# Tuning a minibinder against an archaeal cyclophilin-like protein

The target is an archaeal cyclophilin TM1367-like domain-containing protein.

Target sequence: MRTMRIRITVEGKGHATGELDDRNPESARRIYDSLPIEGRALLWMEEVYFDIPLDLDYENPSDSASPGDISYWPPGYALCIFFGSTQPYSPVNHIGRITKNLELFFSVDEGDRIIIEREE

Starting binder: DRRERNEKIVSSLKAMFKRLFERYPDEPEEVYEFFVEGANKIMANTDDEDLIELLEDLIEELREYAEELEQ

A model of the two together, with the target as the first chain:
Amino acid sequence: MRTMRIRITVEGKGHATGELDDRNPESARRIYDSLPIEGRALLWMEEVYFDIPLDLDYENPSDSASPGDISYWPPGYALCIFFGSTQPYSPVNHIGRITKNLELFFSVDEGDRIIIEREE
Amino acid sequence: DRRERNEKIVSSLKAMFKRLFERYPDEPEEVYEFFVEGANKIMANTDDEDLIELLEDLIEELREYAEELEQ
Repeated sequence: MRTMRIRITVEGKGHATGELDDRNPESARRIYDSLPIEGRALLWMEEVYFDIPLDLDYENPSDSASPGDISYWPPGYALCIFFGSTQPYSPVNHIGRITKNLELFFSVDEGDRIIIEREE
Repeated sequence: DRRERNEKIVSSLKAMFKRLFERYPDEPEEVYEFFVEGANKIMANTDDEDLIELLEDLIEELREYAEELEQ
């Protein structure tokens, strides 16, 4: 059964593919239904994040992350992409994973434009 | 090098929390306490004395910033 697939574009640098999952299903659904979303990259070690126009509460939060996790961080109203060993500053709702081109995120600089859209 | 990495960590954390102070302008004490909780966890999980010193400096800097916002 196909999950909700997304395309993450870093303008001028490339794109990656992600798939949303059921670890935090309401959060994932709300985010998917809000696509397309865009923002300007912020960095926290090996994590890219930016605020999005959604106010979601903690659902099934986790204290840890793995490379490829796509998550929502309620304190910052932020979508997060983990691409190394960096752990979240505080718990996050994991909503999906990068499935193609995780390596792209090593090239992201602060201020880069990031666009997330449905990929069908 | 290690010092440059540590300065980036602290700079990124400062930028993160400056944005949170802006997002929650009526709750600077709560934002500060949230910052300190995470900073203490980082310091407890490292033996890098340079990073610990930089984080302790940031704790004092953001305490003064939060106090200014209260006035």

Every structure and binding outcome here is a computational prediction, not a measurement.

## 1. Positions 17, 23, 24 and 34

Problem: The first candidate puts tyrosine in place of the binder's Phe17 and Phe34, aspartate in place of Arg23 and phenylalanine in place of Tyr24. On the target, Phe17 touches Tyr89, Phe34 meets Trp73, Pro75 and Ser90, Arg23 pairs with Asp51 beside Tyr77, and Tyr24 hydrogen-bonds to Pro75's backbone. What happens?

Solution: Predicted affinity is much lower, and no reliable pose emerges. Setting one negative charge against another at the target's Asp51 may contribute, as may losing Tyr24's hydroxyl.

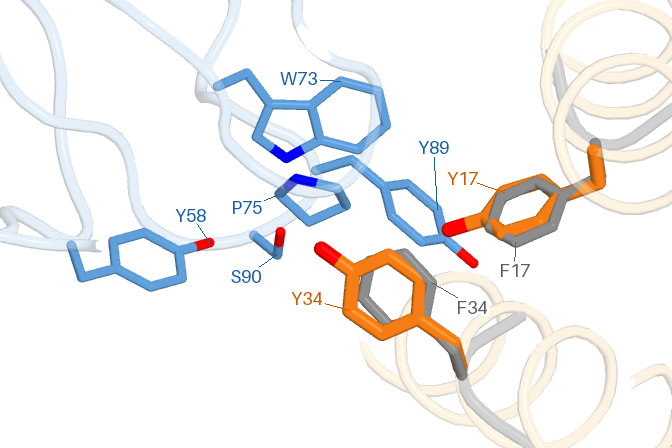
Tyrosines 17 and 34 overlaid on the earlier pose near the target's Trp73, Pro75 and Tyr89, with old side chains gray, new ones orange and target residues blue. Each close-up shows one of several predicted models, with close polar atoms joined by dashes; the text counts only contacts that most of the models share.

## 2. Positions 17, 23, 34 and 35

Problem: What about tryptophan in place of Phe17 and Arg23, serine in place of Phe34 and tyrosine in place of Phe35? Phe35 makes a backbone hydrogen bond with the target's Tyr89.

Solution: The complex becomes uncertain and predicted affinity falls steeply. Tryptophan cannot form Arg23's salt bridge, and serine probably leaves the target's Pro75 uncovered.

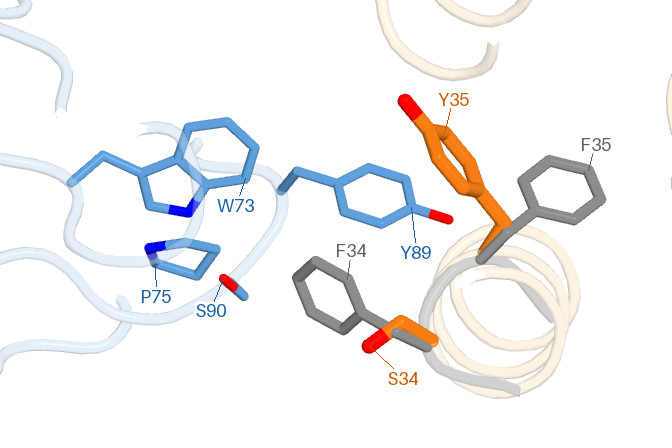
Serine 34 and tyrosine 35 overlaid on the earlier pose, by the target's Pro75 and Tyr89.

## 3. Positions 16 and 34

Problem: The binder's Met16 lies against the target's Trp44, Tyr49 and Trp73, and Phe34 shares Trp73. How does leucine in place of Met16 fare, with tryptophan in place of Phe34?

Solution: Predicted affinity is far lower, with no dependable placement. Branched leucine may fit among the rings less well than flexible methionine, or tryptophan may be too bulky.

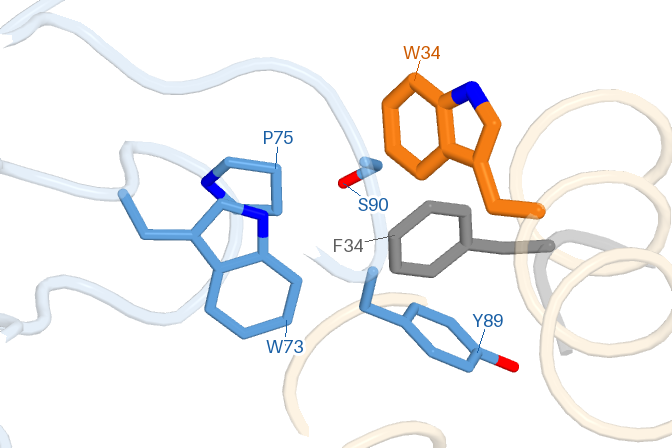
Tryptophan in place of Phe34, with the target's Trp73, Pro75, Tyr89 and Ser90.

## 4. Positions 34 and 35

Problem: Next come valine in place of Phe34 and tyrosine in place of Phe35, second-helix neighbors facing the target's Pro75 and Tyr89 respectively. Which way does the prediction move?

Solution: Predicted affinity drops sharply. Tyr35 keeps the backbone bond and adds packing against the target's Tyr89, but Val34 only grazes Tyr89 and Ser90. Valine may be too short to reach Pro75.

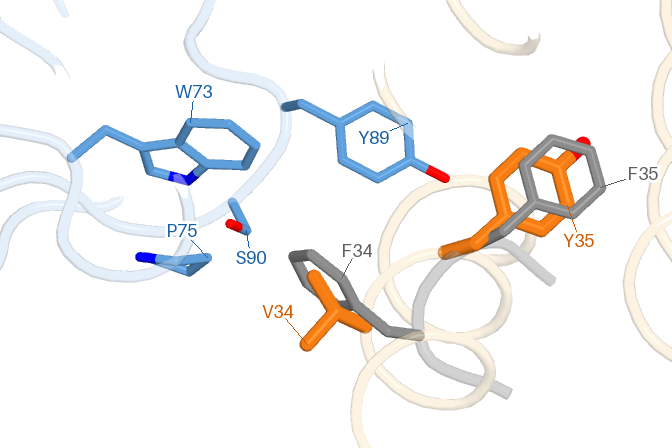
Valine 34 and tyrosine 35 beside the target's Trp73, Pro75, Tyr89 and Ser90.

## 5. Positions 23, 24, 35 and 38

Problem: This candidate has glutamine in place of Arg23, phenylalanine in place of Tyr24, and leucine in place of Phe35 and Gly38. The first two bond to the target's Asp51 and Pro75, while Phe35 meets Tyr89 and Gly38 brushes it. What follows?

Solution: Much lower predicted affinity follows, without a trustworthy pose. A charge and a hydroxyl disappear together, and Leu38 may crowd the target's Tyr89.

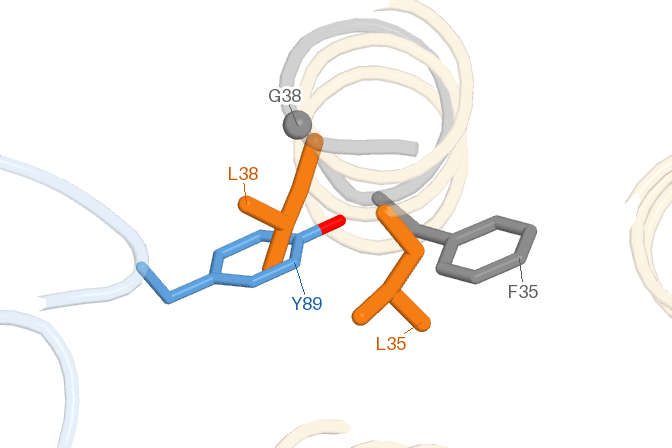
Leucines 35 and 38 overlaid on the earlier pose, next to the target's Tyr89.

## 6. Positions 35 and 42

Problem: What comes of leucine in place of Phe35 and valine in place of Ile42, which touch the target's Tyr89 and Trp44 respectively?

Solution: Predicted affinity is much lower, although both contacts survive. The binder's Lys41 gains a hydrogen bond to the backbone of the target's Tyr89, and Met16 shifts from the target's Tyr49 to Tyr89. These contacts do not clearly explain the loss.

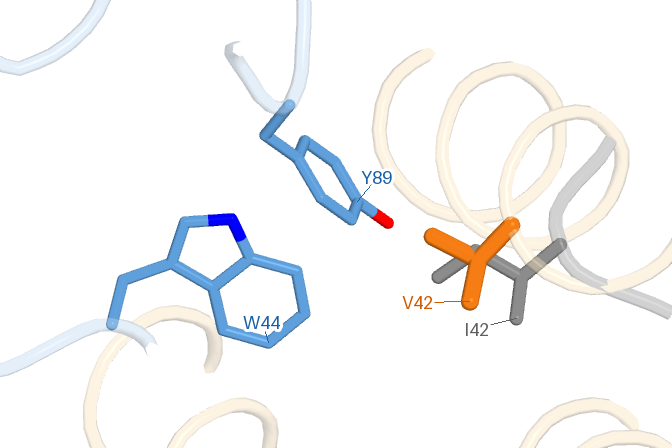
Valine in place of Ile42, with the target's Trp44 and Tyr89.

## 7. Positions 34 and 42

Problem: Suppose leucine goes in place of both Phe34, which meets the target's Trp73, Pro75 and Ser90, and Ile42, which meets Trp44. What is the effect?

Solution: Predicted affinity is higher, and this becomes the running best. Leu34 retains the target's Pro75, the binder's Leu42 spans Trp44 and Tyr89, and its Leu20 now reaches Trp73. The leucines may let the helices settle more snugly against these rings, though neither can be credited alone.

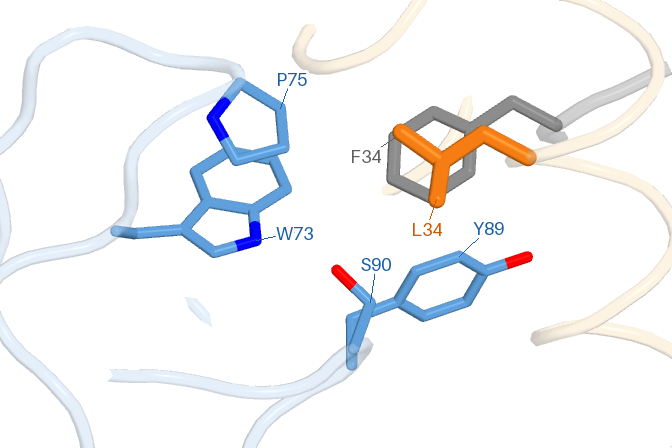
Leucine in place of Phe34, with the target's Trp73, Pro75, Tyr89 and Ser90.

## 8. Positions 20, 23, 38 and 39

Problem: Now asparagine goes in place of Leu20, tyrosine in place of Arg23, phenylalanine in place of Gly38 and tryptophan in place of Ala39. Leu20 touches the target's Trp73, Arg23 pairs with Asp51, Gly38 skims Tyr89 and Ala39 forms a backbone hydrogen bond with it. How do they fare?

Solution: Predicted affinity plunges and the pose is unresolved. Two large rings probably leave too little room for the target's Tyr89, and the salt bridge is forfeited too.

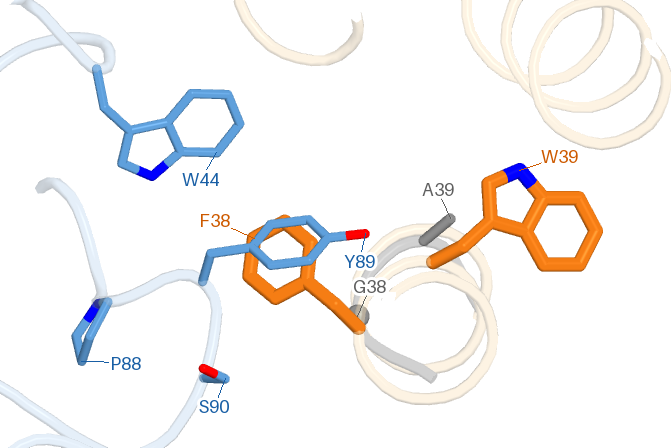
Phenylalanine 38 and tryptophan 39 overlaid on the earlier pose, near the target's Trp44 and Tyr89.

## 9. Positions 16, 17, 39 and 42

Problem: Consider isoleucine in place of Met16, tryptophan in place of Phe17, asparagine in place of Ala39 and valine in place of the binder's Leu42. Met16 touches the target's Trp44, Tyr49 and Trp73, and the other three all meet Tyr89. What results?

Solution: Predicted affinity is far lower. Asn39 adds a hydrogen bond to the target's Tyr89, but Ile16 loses Trp44, Trp17 has no stable contact, and Arg23's salt bridge breaks. The losses seem to outweigh the new bonding.

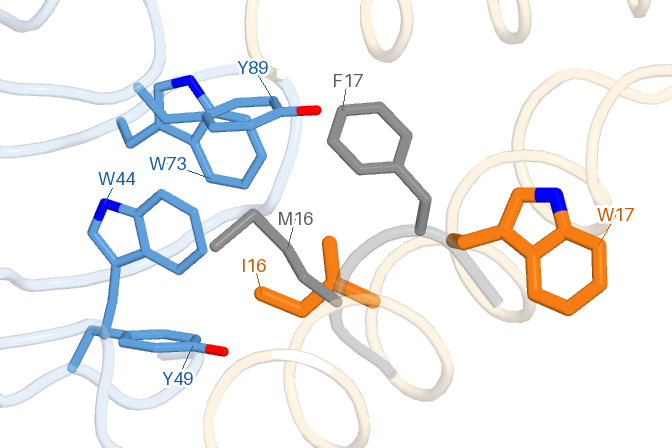
Isoleucine 16 and tryptophan 17 with the target's Trp44, Tyr49, Trp73 and Tyr89.

## 10. Positions 9 and 65

Problem: The binder's Ile9 rests on the target's Trp44 and Met45, while its third-helix Tyr65 makes no lasting target contact. What happens with tyrosine in place of Ile9 and lysine in place of Tyr65?

Solution: This pair gives much lower predicted affinity. Tyr9 keeps both partners and Lys65 stays off the interface, so the contacts offer no explanation.

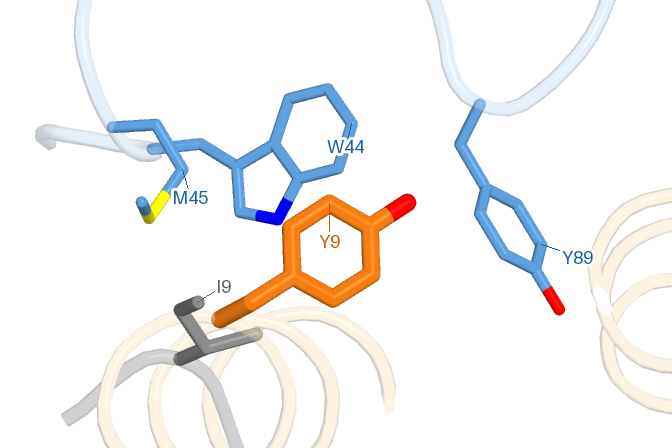
Tyrosine in place of Ile9, with the target's Trp44, Met45 and Tyr89.

## 11. Positions 9, 13, 19 and 24

Problem: What of lysine in place of Ile9 and Leu13, isoleucine in place of Arg19 and histidine in place of Tyr24? Ile9 and Leu13 share the target's Trp44, Arg19 leans on its Leu42, and Tyr24 bonds to Pro75.

Solution: No convincing complex forms, and predicted affinity is much lower. Burying two charges against the target's hydrophobic Trp44 region is a plausible cause.

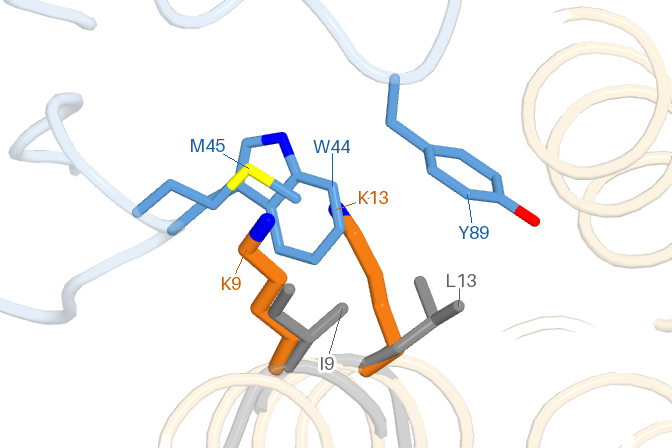
Lysines 9 and 13 overlaid on the earlier pose, by the target's Trp44, Met45 and Tyr89.

## 12. Positions 16, 19, 23 and 24

Problem: This candidate takes tryptophan in place of Met16 and Arg19, lysine in place of Arg23 and phenylalanine in place of Tyr24. Their target partners include, in order, Tyr49, Leu42, Asp51 and Pro75. Where does it land?

Solution: It lands far lower in predicted affinity, with its placement in doubt. Lysine preserves the charge, so the bulky tryptophans or the missing hydroxyl are likelier causes.

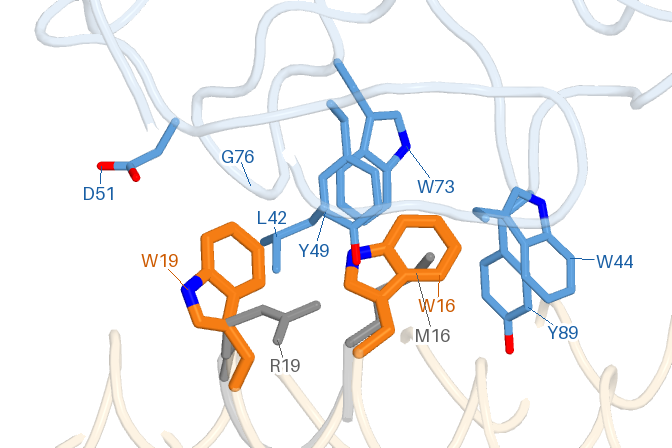
Tryptophans 16 and 19 with the target's Leu42, Trp44, Tyr49, Asp51 and Trp73.

## 13. Positions 24, 34, 38 and 42

Problem: Take phenylalanine in place of Tyr24, glutamate in place of Leu34, aspartate in place of Gly38 and lysine in place of the binder's Leu42. The first two touch the target's Pro75, and the others lie by Tyr89. What is the outcome?

Solution: Predicted affinity falls heavily, and no pose is credible. The new charges would probably have to shed water against largely nonpolar surfaces.

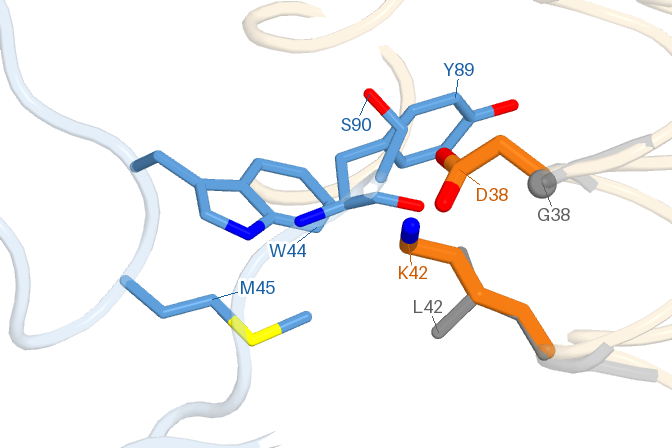
Aspartate 38 and lysine 42 overlaid on the earlier pose, near the target's Trp44 and Tyr89.

## 14. Positions 17 and 34

Problem: Phe17 touches the target's Tyr89, and Leu34 its Pro75. How do asparagine in place of Phe17 and histidine in place of Leu34 compare?

Solution: They leave predicted affinity much lower. His34 hydrogen-bonds to the target's Ser90 but abandons Pro75, and Asn17 scarcely reaches Tyr89, which also loses the binder's Ala39 and Leu42. A new polar bond apparently cannot repay that much packing.

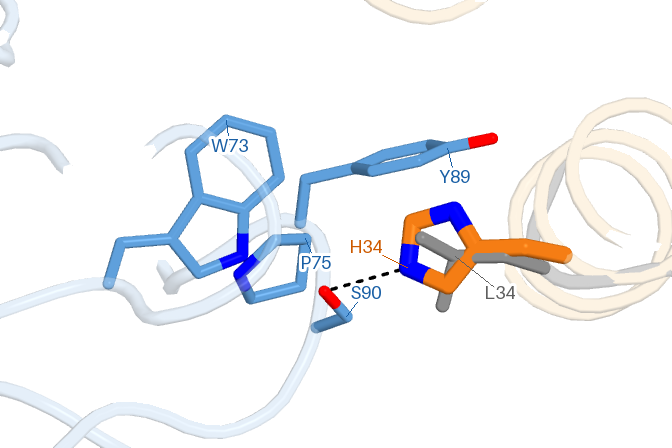
Histidine in place of Leu34, with the target's Trp73, Pro75, Tyr89 and Ser90.

## 15. Positions 12 and 51

Problem: The binder's Ser12 only grazes the target's Leu43 and Trp44, and its Leu51 has no stable target contact. What do glutamine in place of Ser12 and phenylalanine in place of Leu51 do?

Solution: Predicted affinity rises, and both changes join the running best. Gln12 lies against the target's Leu43 and Trp44 and hydrogen-bonds to Met45's backbone. Its longer reach is the likely benefit, though Phe51, still off the interface, could act through the fold.

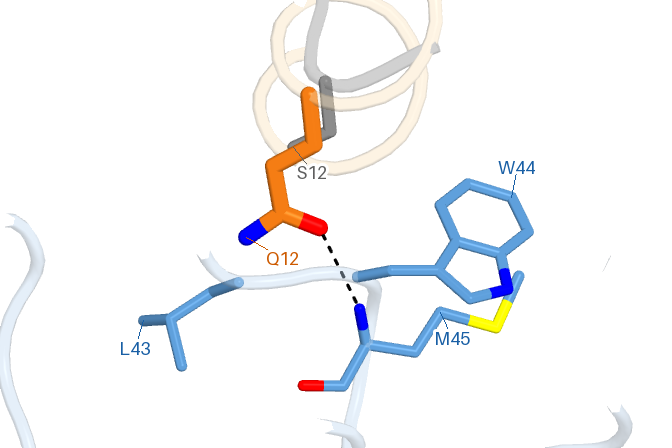
Glutamine in place of Ser12, with the target's Leu43, Trp44 and Met45.

## 16. Positions 9, 23, 24 and 65

Problem: Here tyrosine goes in place of Ile9, lysine in place of Arg23 and Tyr65, and histidine in place of Tyr24. On the target, Ile9 touches Trp44 and Met45, Arg23 pairs with Asp51, and Tyr24 meets Pro75 and Tyr77. Tyr65 has no steady partner. What happens?

Solution: Predicted affinity is higher, and all four changes are kept. Lys23 preserves the salt bridge and adds the target's Gly76, His24 keeps the bond to Pro75's backbone, and Tyr9 retains only Met45. The binder's Met16 and Phe35 gain packing on the target's Tyr89. Each change appeared in an earlier losing candidate, so their value seems to depend on the surrounding residues.

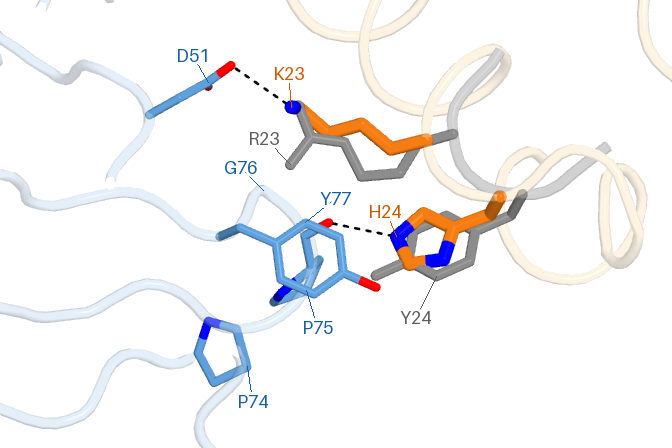
Lysine 23 and histidine 24 with the target's Asp51, Pro75, Gly76 and Tyr77.

## What this target wants

The best design combines candidates 7, 15 and 16, with a confidently modelled interface and far higher predicted affinity than the start.

Final binder: DRRERNEKYVSQLKAMFKRLFEKHPDEPEEVYELFVEGANKLMANTDDEDFIELLEDLIEELREKAEELEQ

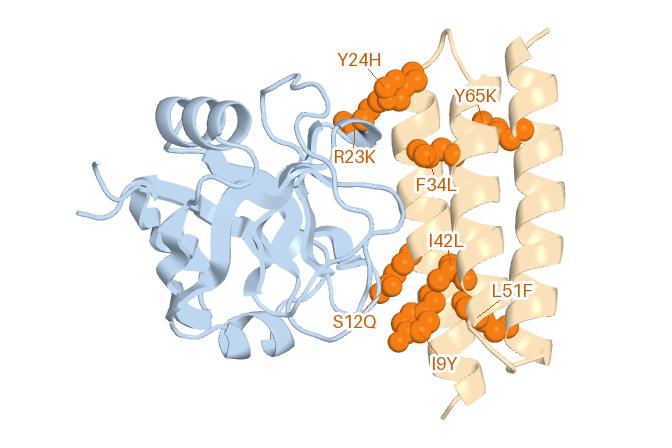
The final complex, with the target pale blue, the binder pale orange and side chains that differ from the start as orange spheres.

The predictions favor a hydrophobic center over the target's Trp44, Tyr49, Trp73, Pro75 and Tyr89. The binder supplies it with flexible Met16, aromatic Phe17 and Phe35, and leucines at 13, 20, 34 and 42. Its positions 38 and 39 appear best kept small, leaving room for the target's Tyr89.

At the rim, they favor glutamine at binder position 12 to reach the target's Met45 backbone, positive side chains at 19 and 23 for Asp51, and a hydrogen-bond donor at 24 for Pro75's backbone.

The predictions discourage charges or oversized rings in the center, and trading packing for an extra hydrogen bond. Since every candidate combines changes, these preferences remain inferences.